# Nanobody recognition of an MGS-like domain-containing protein

This site on an MGS-like domain-containing protein from Bacteroidota poses a mixed chemical problem. Its helices expose nonpolar side chains among charged ones, so a binder must cover greasy surface without stranding charges away from water or a partner.

Here a ranked series of nanobody mutants is followed, each compared with the working design, the best so far. All structures and outcomes come from computation rather than measurement.

Target sequence: MKNIVVIAHDAKKPELVQFLQERLEWLQGVNLLATGRTAEYIESKGIPCKHLSPGRSGGYTQITEMIDRGEVDIVIFLRDHKVVQPHHEDIRKLLEACNVHNIPLATNYASAELLIIGLIRKEVAERFKQKPE

Starting nanobody: EVQLVESGGGLVQPGGSLTLSCAASGFSVGLYLMAWYRQAPGKKRELVAGIILSSIIEYMDSVKGRFTISRDNAKNSVYLQMNSLRAEDTAVYYCARILLTLDPEQDEKHWGQGTLVTVSS

The two are predicted to dock like this:
Amino acid sequence: MKNIVVIAHDAKKPELVQFLQERLEWLQGVNLLATGRTAEYIESKGIPCKHLSPGRSGGYTQITEMIDRGEVDIVIFLRDHKVVQPHHEDIRKLLEACNVHNIPLATNYASAELLIIGLIRKEVAERFKQKPE
Amino acid sequence: EVQLVESGGGLVQPGGSLTLSCAASGFSVGLYLMAWYRQAPGKKRELVAGIILSSIIEYMDSVKGRFTISRDNAKNSVYLQMNSLRAEDTAVYYCARILLTLDPEQDEKHWGQGTLVTVSS
Repeated sequence: MKNIVVIAHDAKKPELVQFLQERLEWLQGVNLLATGRTAEYIESKGIPCKHLSPGRSGGYTQITEMIDRGEVDIVIFLRDHKVVQPHHEDIRKLLEACNVHNIPLATNYASAELLIIGLIRKEVAERFKQKPE
Repeated sequence: EVQLVESGGGLVQPGGSLTLSCAASGFSVGLYLMAWYRQAPGKKRELVAGIILSSIIEYMDSVKGRFTISRDNAKNSVYLQMNSLRAEDTAVYYCARILLTLDPEQDEKHWGQGTLVTVSS
């Protein structure tokens, strides 16, 4: 089962919940992981997930290490452009790990939507390529 | 209780058309991969067409351009329009609800009872 990591800055947590709620049935087929505060928020809205540490308490480093071990299939990190901490070193390392390991990364809602649609389309197409011969 | 009820099968001449219907209850068809399978006598069941979300539709190669899958969320129903029918399309057609996963072996499927389509001169 594939691992999908979701993170959102505070102002973007409602948007992340909306994104996930529109896809609840599909989410049953994946492992959803979130950093601590994001995880608490989405679970308070009825969406189960696996909790990582809070981002500022080692959660971003946890994700980077999982990416380096090949344990993450997709990262969705809904970022607020108004957040002053764009130079947080742990976030930069996480984003670069996605780049280095060619992990699909979405940093806004529009990108996350296209990314998940593309994944679902690929999985549907794969079912049609399997011949029962 | 999840239920899928197919209808619309019958006898038709080569080149003819049929519309199959699948009435669903116990869930919303708009949230799952809804599919049509078929099984000819002595053959394995094969995936014919599938629809998920608003715009993700796929067909097996031999029916592309002849068959059209569609969904009516208000009637909680899925349809298969079959045109230019051929003898090799003769089969029992099954509606299925699929929980699509990222590992095909983990998909969970629910089946209807099937409806027979016979294409014969």

Numbering is sequential along each chain and follows no antibody scheme. Edited positions always belong to the binder.

## E to L at position 58

In CDR2, E58 lies against target F128. Leucine is predicted to be strongly deleterious, leaving no reliable binding mode. Despite its aromatic neighbour, this position may need a polar group facing water.

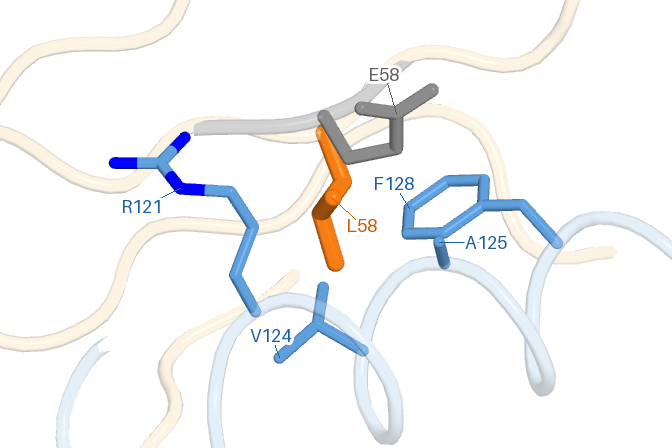
E to L at position 58, overlaid on the earlier pose near target R121, V124, A125 and F128, with the old side chain gray, the new one orange and target residues blue. Only one of the repeated predictions is pictured each time, with dashes for its possible hydrogen bonds; only those that persist from model to model count as bonds in the text.

## Y to W at position 59

Binder Y59 only grazes target F128. The edit is predicted to be strongly deleterious, and the nanobody cannot be placed with confidence. So slight a contact does not explain the loss.

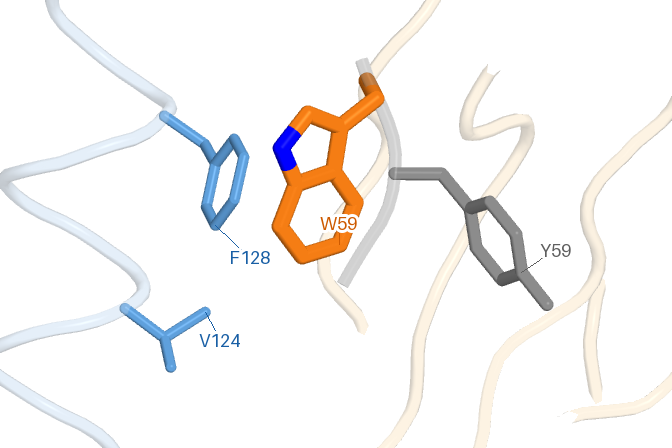
Y to W at position 59, beside target V124 and F128.

## L to K at position 102

In CDR3, L102 rests on target K2. Lysine is predicted to be beneficial, and this mutant becomes the working design.

K102 touches target M1 and K2 and forms a salt bridge with target D73. Its methylene groups probably stand in for leucine while its amine adds a charge pair. Contacts also shift elsewhere, including a new salt bridge from binder R71 to target E25.

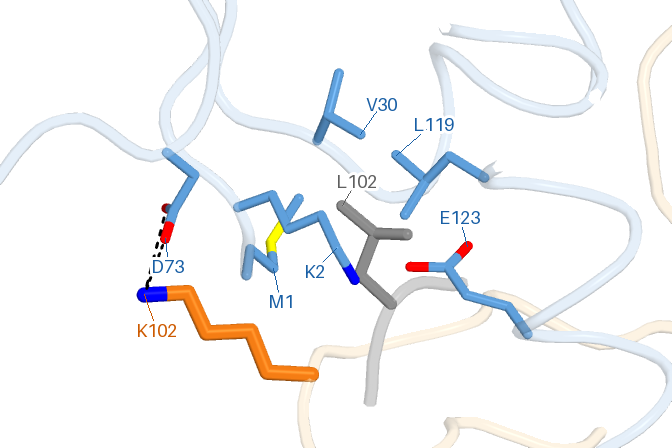
L to K at position 102, near target M1, K2 and D73.

## E to N at position 58 and L to I at position 99

Binder E58 now contacts target V124 and F128, while L99 in CDR3 meets target Q28. Together the edits are predicted to be beneficial, and both are carried forward. N58 and I99 keep the same partners, so the contacts neither explain the gain nor assign it to one edit.

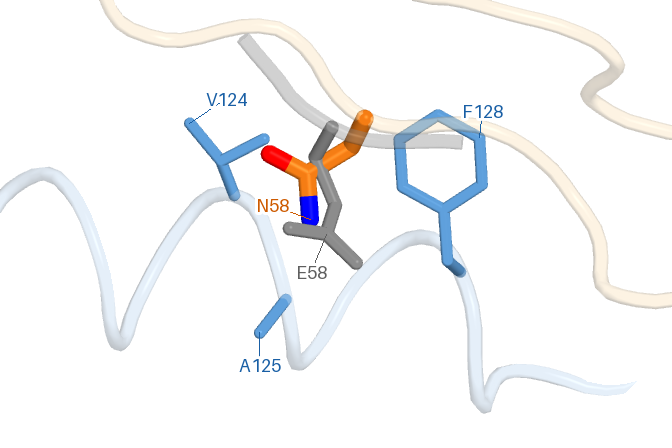
E to N at position 58, with target V124, A125 and F128.

## N to L at position 58 and P to Q at position 104

Binder N58 sits against target V124 and F128, and P104 in CDR3 against target R127 and Q130. This pair is predicted to be strongly deleterious, and no dependable complex emerges. The result agrees with the earlier leucine at 58, although losing proline may also loosen CDR3.

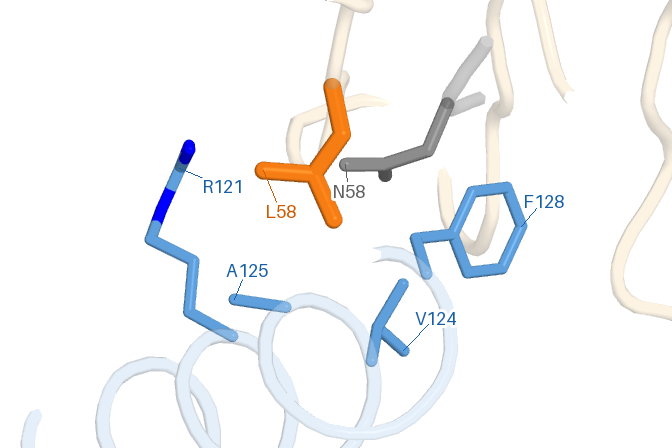
N to L at position 58, with target R121, V124, A125 and F128.

## I to V at position 99

Binder I99 touches target Q28. Shortening it is predicted to be neutral, and the working design keeps isoleucine. Valine still reaches Q28, which suggests that the extra carbon contributes little.

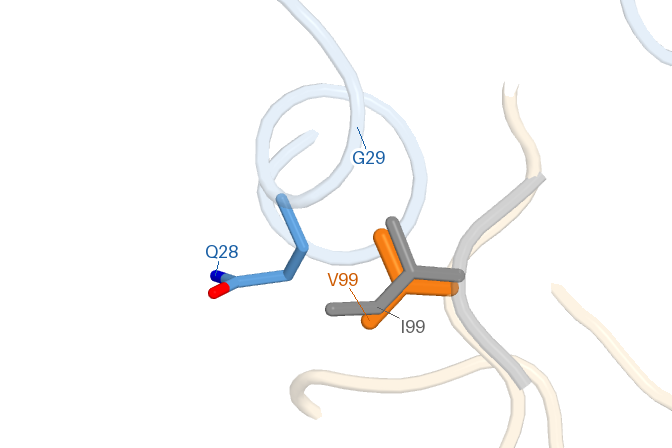
I to V at position 99, beside target Q28 and G29.

## Y to K at position 59

Binder Y59 has only marginal contact with target F128. Lysine is predicted to be strongly deleterious, leaving the binding geometry uncertain. Since both a larger aromatic and a flexible cation fare badly, tyrosine may support the nanobody's own structure around CDR2.

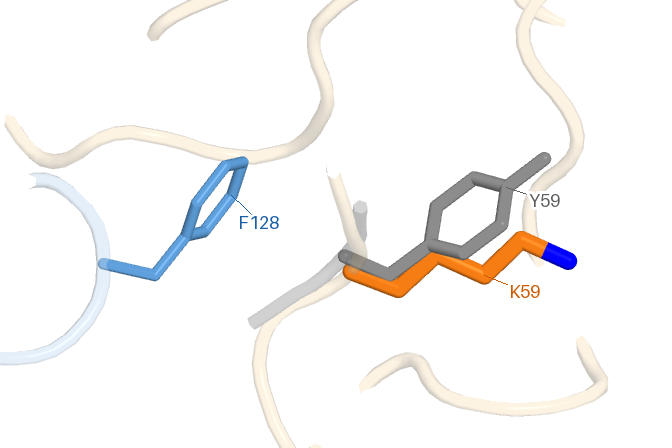
Y to K at position 59, overlaid on the earlier pose near target F128.

## I to L at position 52 and K to Y at position 109

In CDR2, I52 nestles against target E25, W26 and I120, while K109 in CDR3 forms a salt bridge with target E133. The combination is predicted to be strongly deleterious and yields no trustworthy pose. One edit moves a side-chain branch and the other removes a charge, but this mutant cannot separate their effects.

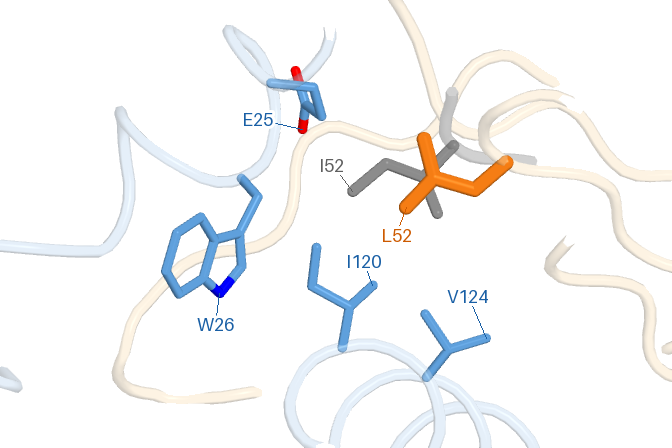
I to L at position 52, among target E25, W26, I120 and V124.

## L to T at position 31 and I to R at position 56

In CDR1, L31 touches target L24, and I56 in CDR2 covers target I117, I120 and R121. These edits are predicted to be strongly deleterious, with no clear placement of the binder. Arginine would bring charge onto a nonpolar patch beside another arginine, a plausible cause, though threonine may share the blame.

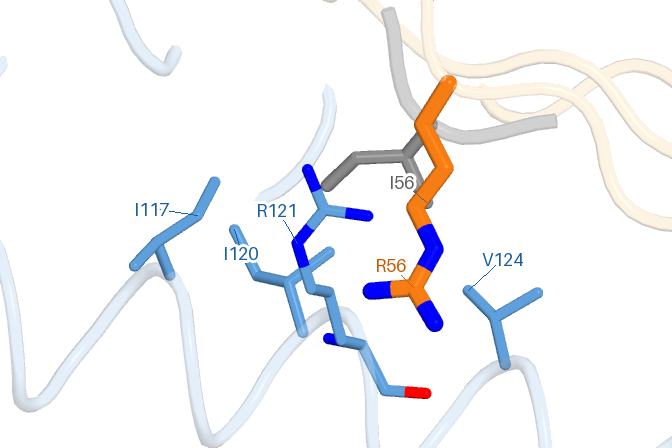
I to R at position 56, overlaid on the earlier pose near target I117, I120, R121 and V124.

## I to Y at position 52

Binder I52 spans target E25, W26 and I120. Tyrosine is predicted to be deleterious. Of those partners it retains only I120, and neighbouring binder L53 loses its backbone hydrogen bond to target E25. The ring probably fits poorly and displaces the loop.

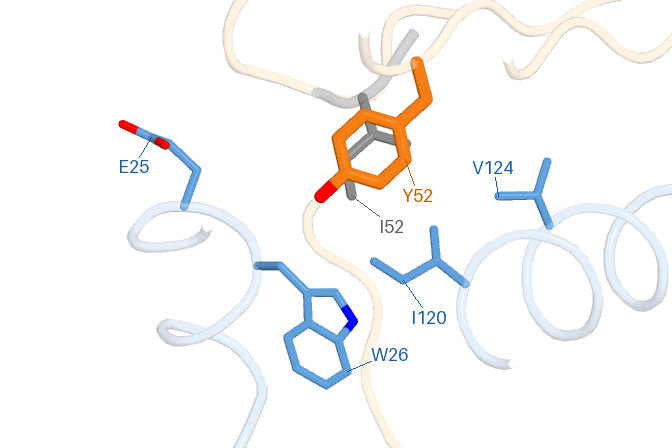
I to Y at position 52, among target E25, W26, I120 and V124.

## Y to R at position 32 and L to I at position 100

Y32 in CDR1 contacts target Q28, and L100 in CDR3 leans on target R127. The double mutant is predicted to be deleterious.

R32 gains a salt bridge with target E25, but I100 merely brushes the target, and binder L31 and L53 lose their contacts. The new charge pair apparently fails to repay the lost packing and hydrogen bonding. Neither edit can be singled out.

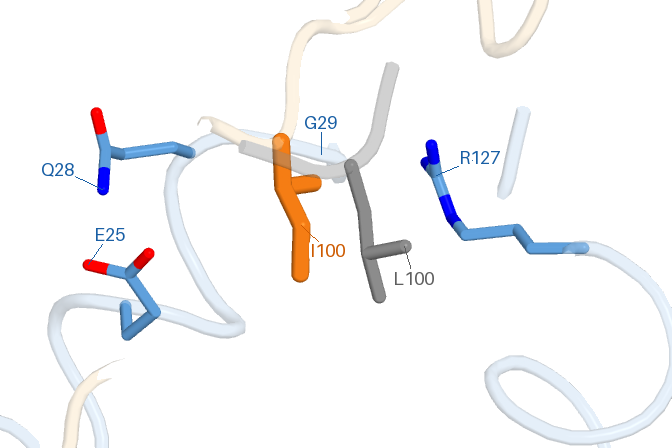
L to I at position 100, with the old binder overlaid on the new pose near target E25, Q28, G29 and R127.

## I to L at position 52 and L to M at position 53

Binder I52 meets target E25, W26 and I120. Beside it, L53 touches target R23 and E25 and makes a backbone hydrogen bond to the latter. Changing both is predicted to be strongly deleterious, and no credible arrangement results. Leucine at 52 is now common to two large losses, which makes it suspect without isolating it.

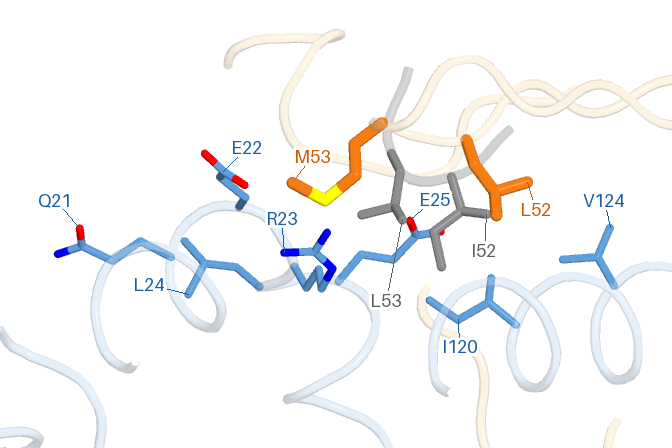
I to L at position 52 and L to M at position 53, near target R23, E25, I120 and V124.

## K to N at position 109

Binder K109 pairs with E133, the last residue of the target chain. Asparagine is predicted to be deleterious. It makes no lasting target contact, and the backbone hydrogen bond between binder R45 and target E133 also disappears. Lysine's reach and charge may help hold the target's tail in this design.

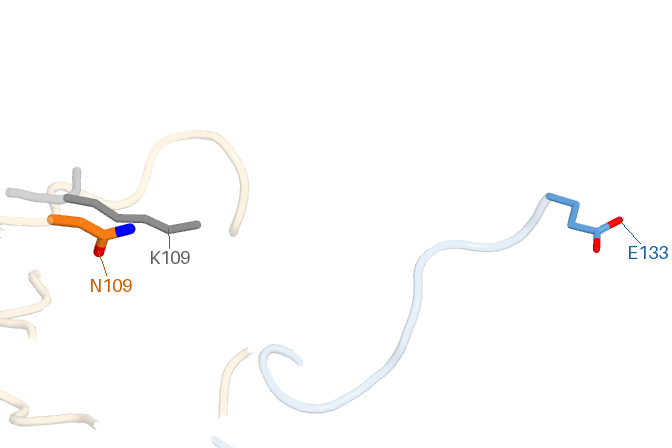
K to N at position 109, with target E133.

## K to Y at position 109

Here the lysine that pairs with target E133 gives way to tyrosine, with no accompanying edit. The change is predicted to be deleterious. Y109 finds no stable partner, and binder R45 and E46 lose their hold on the target's tail, again suggesting a role for the charge. The loss is smaller than when leucine at 52 accompanies it, further implicating that leucine.

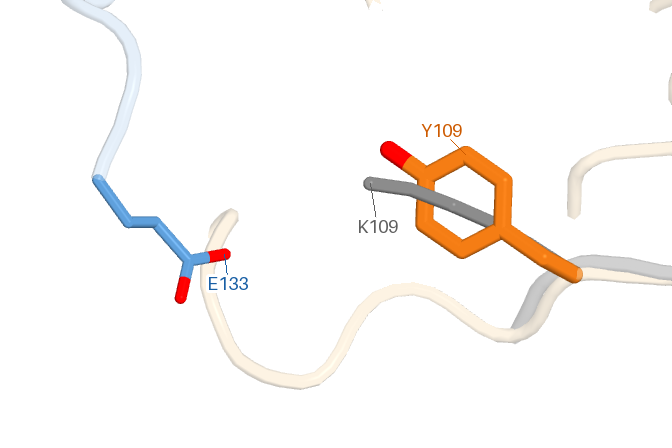
K to Y at position 109, with target E133.

## L to F at position 33

In CDR1, L33 scarcely reaches target V124. Phenylalanine is predicted to be beneficial and enters the working design.

The ring settles against V124, probably filling space that leucine leaves open. Binder R45 and K109 both lose their bonds to target E133, so those links appear dispensable in this setting.

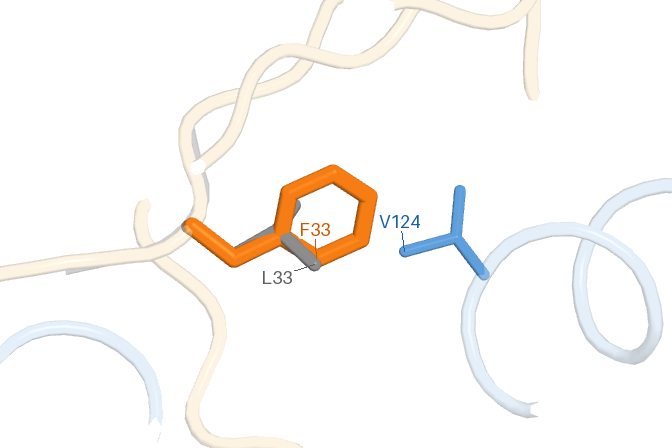
L to F at position 33, beside target V124.

## I to V at position 52

Binder I52 still contacts target E25, W26 and I120. Removing one carbon is predicted to be deleterious. Valine keeps only E25, and the return of both bonds to target E133 does not compensate. Taken with tyrosine and leucine, this suggests a site sensitive to both size and branching.

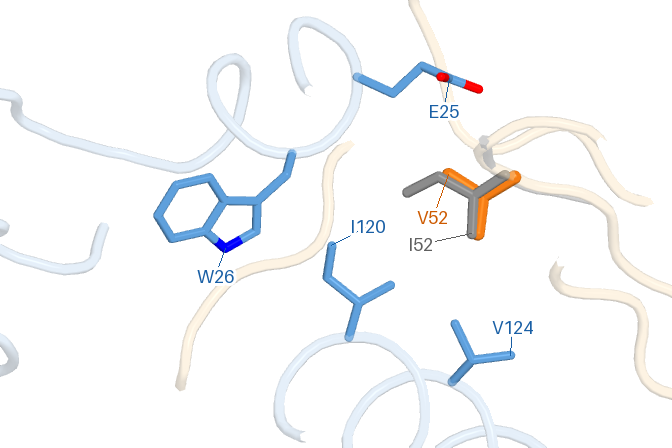
I to V at position 52, among target E25, W26, I120 and V124.

## N to F at position 58

Binder N58 rests against target V124 and F128. Phenylalanine is predicted to be strongly deleterious. It keeps both partners and adds target R121, while binder I56 loses target I117. These shifts hardly explain so large a loss, but the result matches leucine in suggesting that bulky nonpolar groups do not suit this position.

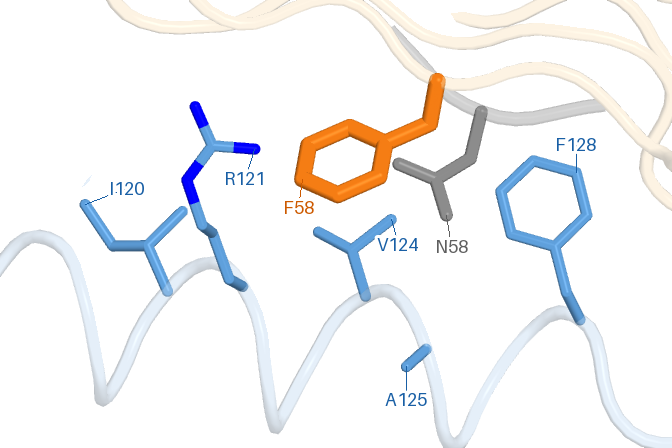
N to F at position 58, near target I120, R121, V124, A125 and F128.

## The resulting design

The best design of the series carries four edits: L to F at position 33, E to N at position 58, L to I at position 99 and L to K at position 102. Together they are predicted to be strongly beneficial relative to the start, and the interface is modelled with moderate confidence.

Final nanobody: EVQLVESGGGLVQPGGSLTLSCAASGFSVGLYFMAWYRQAPGKKRELVAGIILSSIINYMDSVKGRFTISRDNAKNSVYLQMNSLRAEDTAVYYCARIILTKDPEQDEKHWGQGTLVTVSS

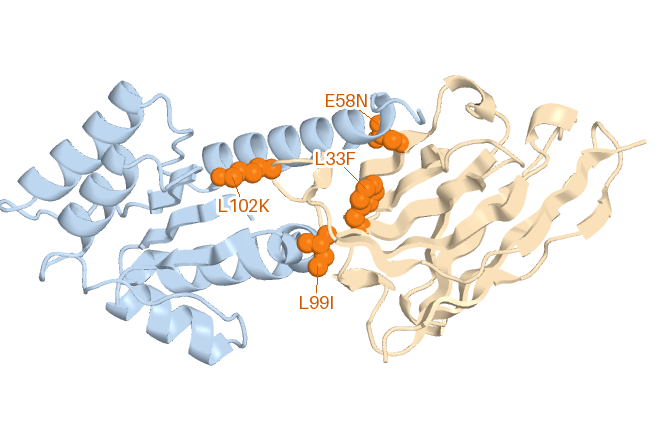
The whole final complex, with the target pale blue, the binder pale orange and side chains that differ from the start as orange spheres.

## What this target wants from a binder

The predictions favor closely fitted nonpolar side chains on the helices: isoleucine at binder position 52 against target W26 and I120, isoleucine at 56 against target I117 and I120, and phenylalanine at 33 against target V124.

Around this core they favor complementary charge, most clearly lysine at 102 facing target D73. The model also pairs binder R71 with target E25 and binder D107 with target R127, although no edit tests either residue. Position 58 is best kept polar, 59 as tyrosine and 109 as lysine, while 99 accepts isoleucine or valine.

The changes to avoid, on these predictions, are resizing residue 52, putting a large hydrophobic group at 58 and, less certainly, putting positive charge at 56. An added contact seems to help only when the packing of CDR2 survives it.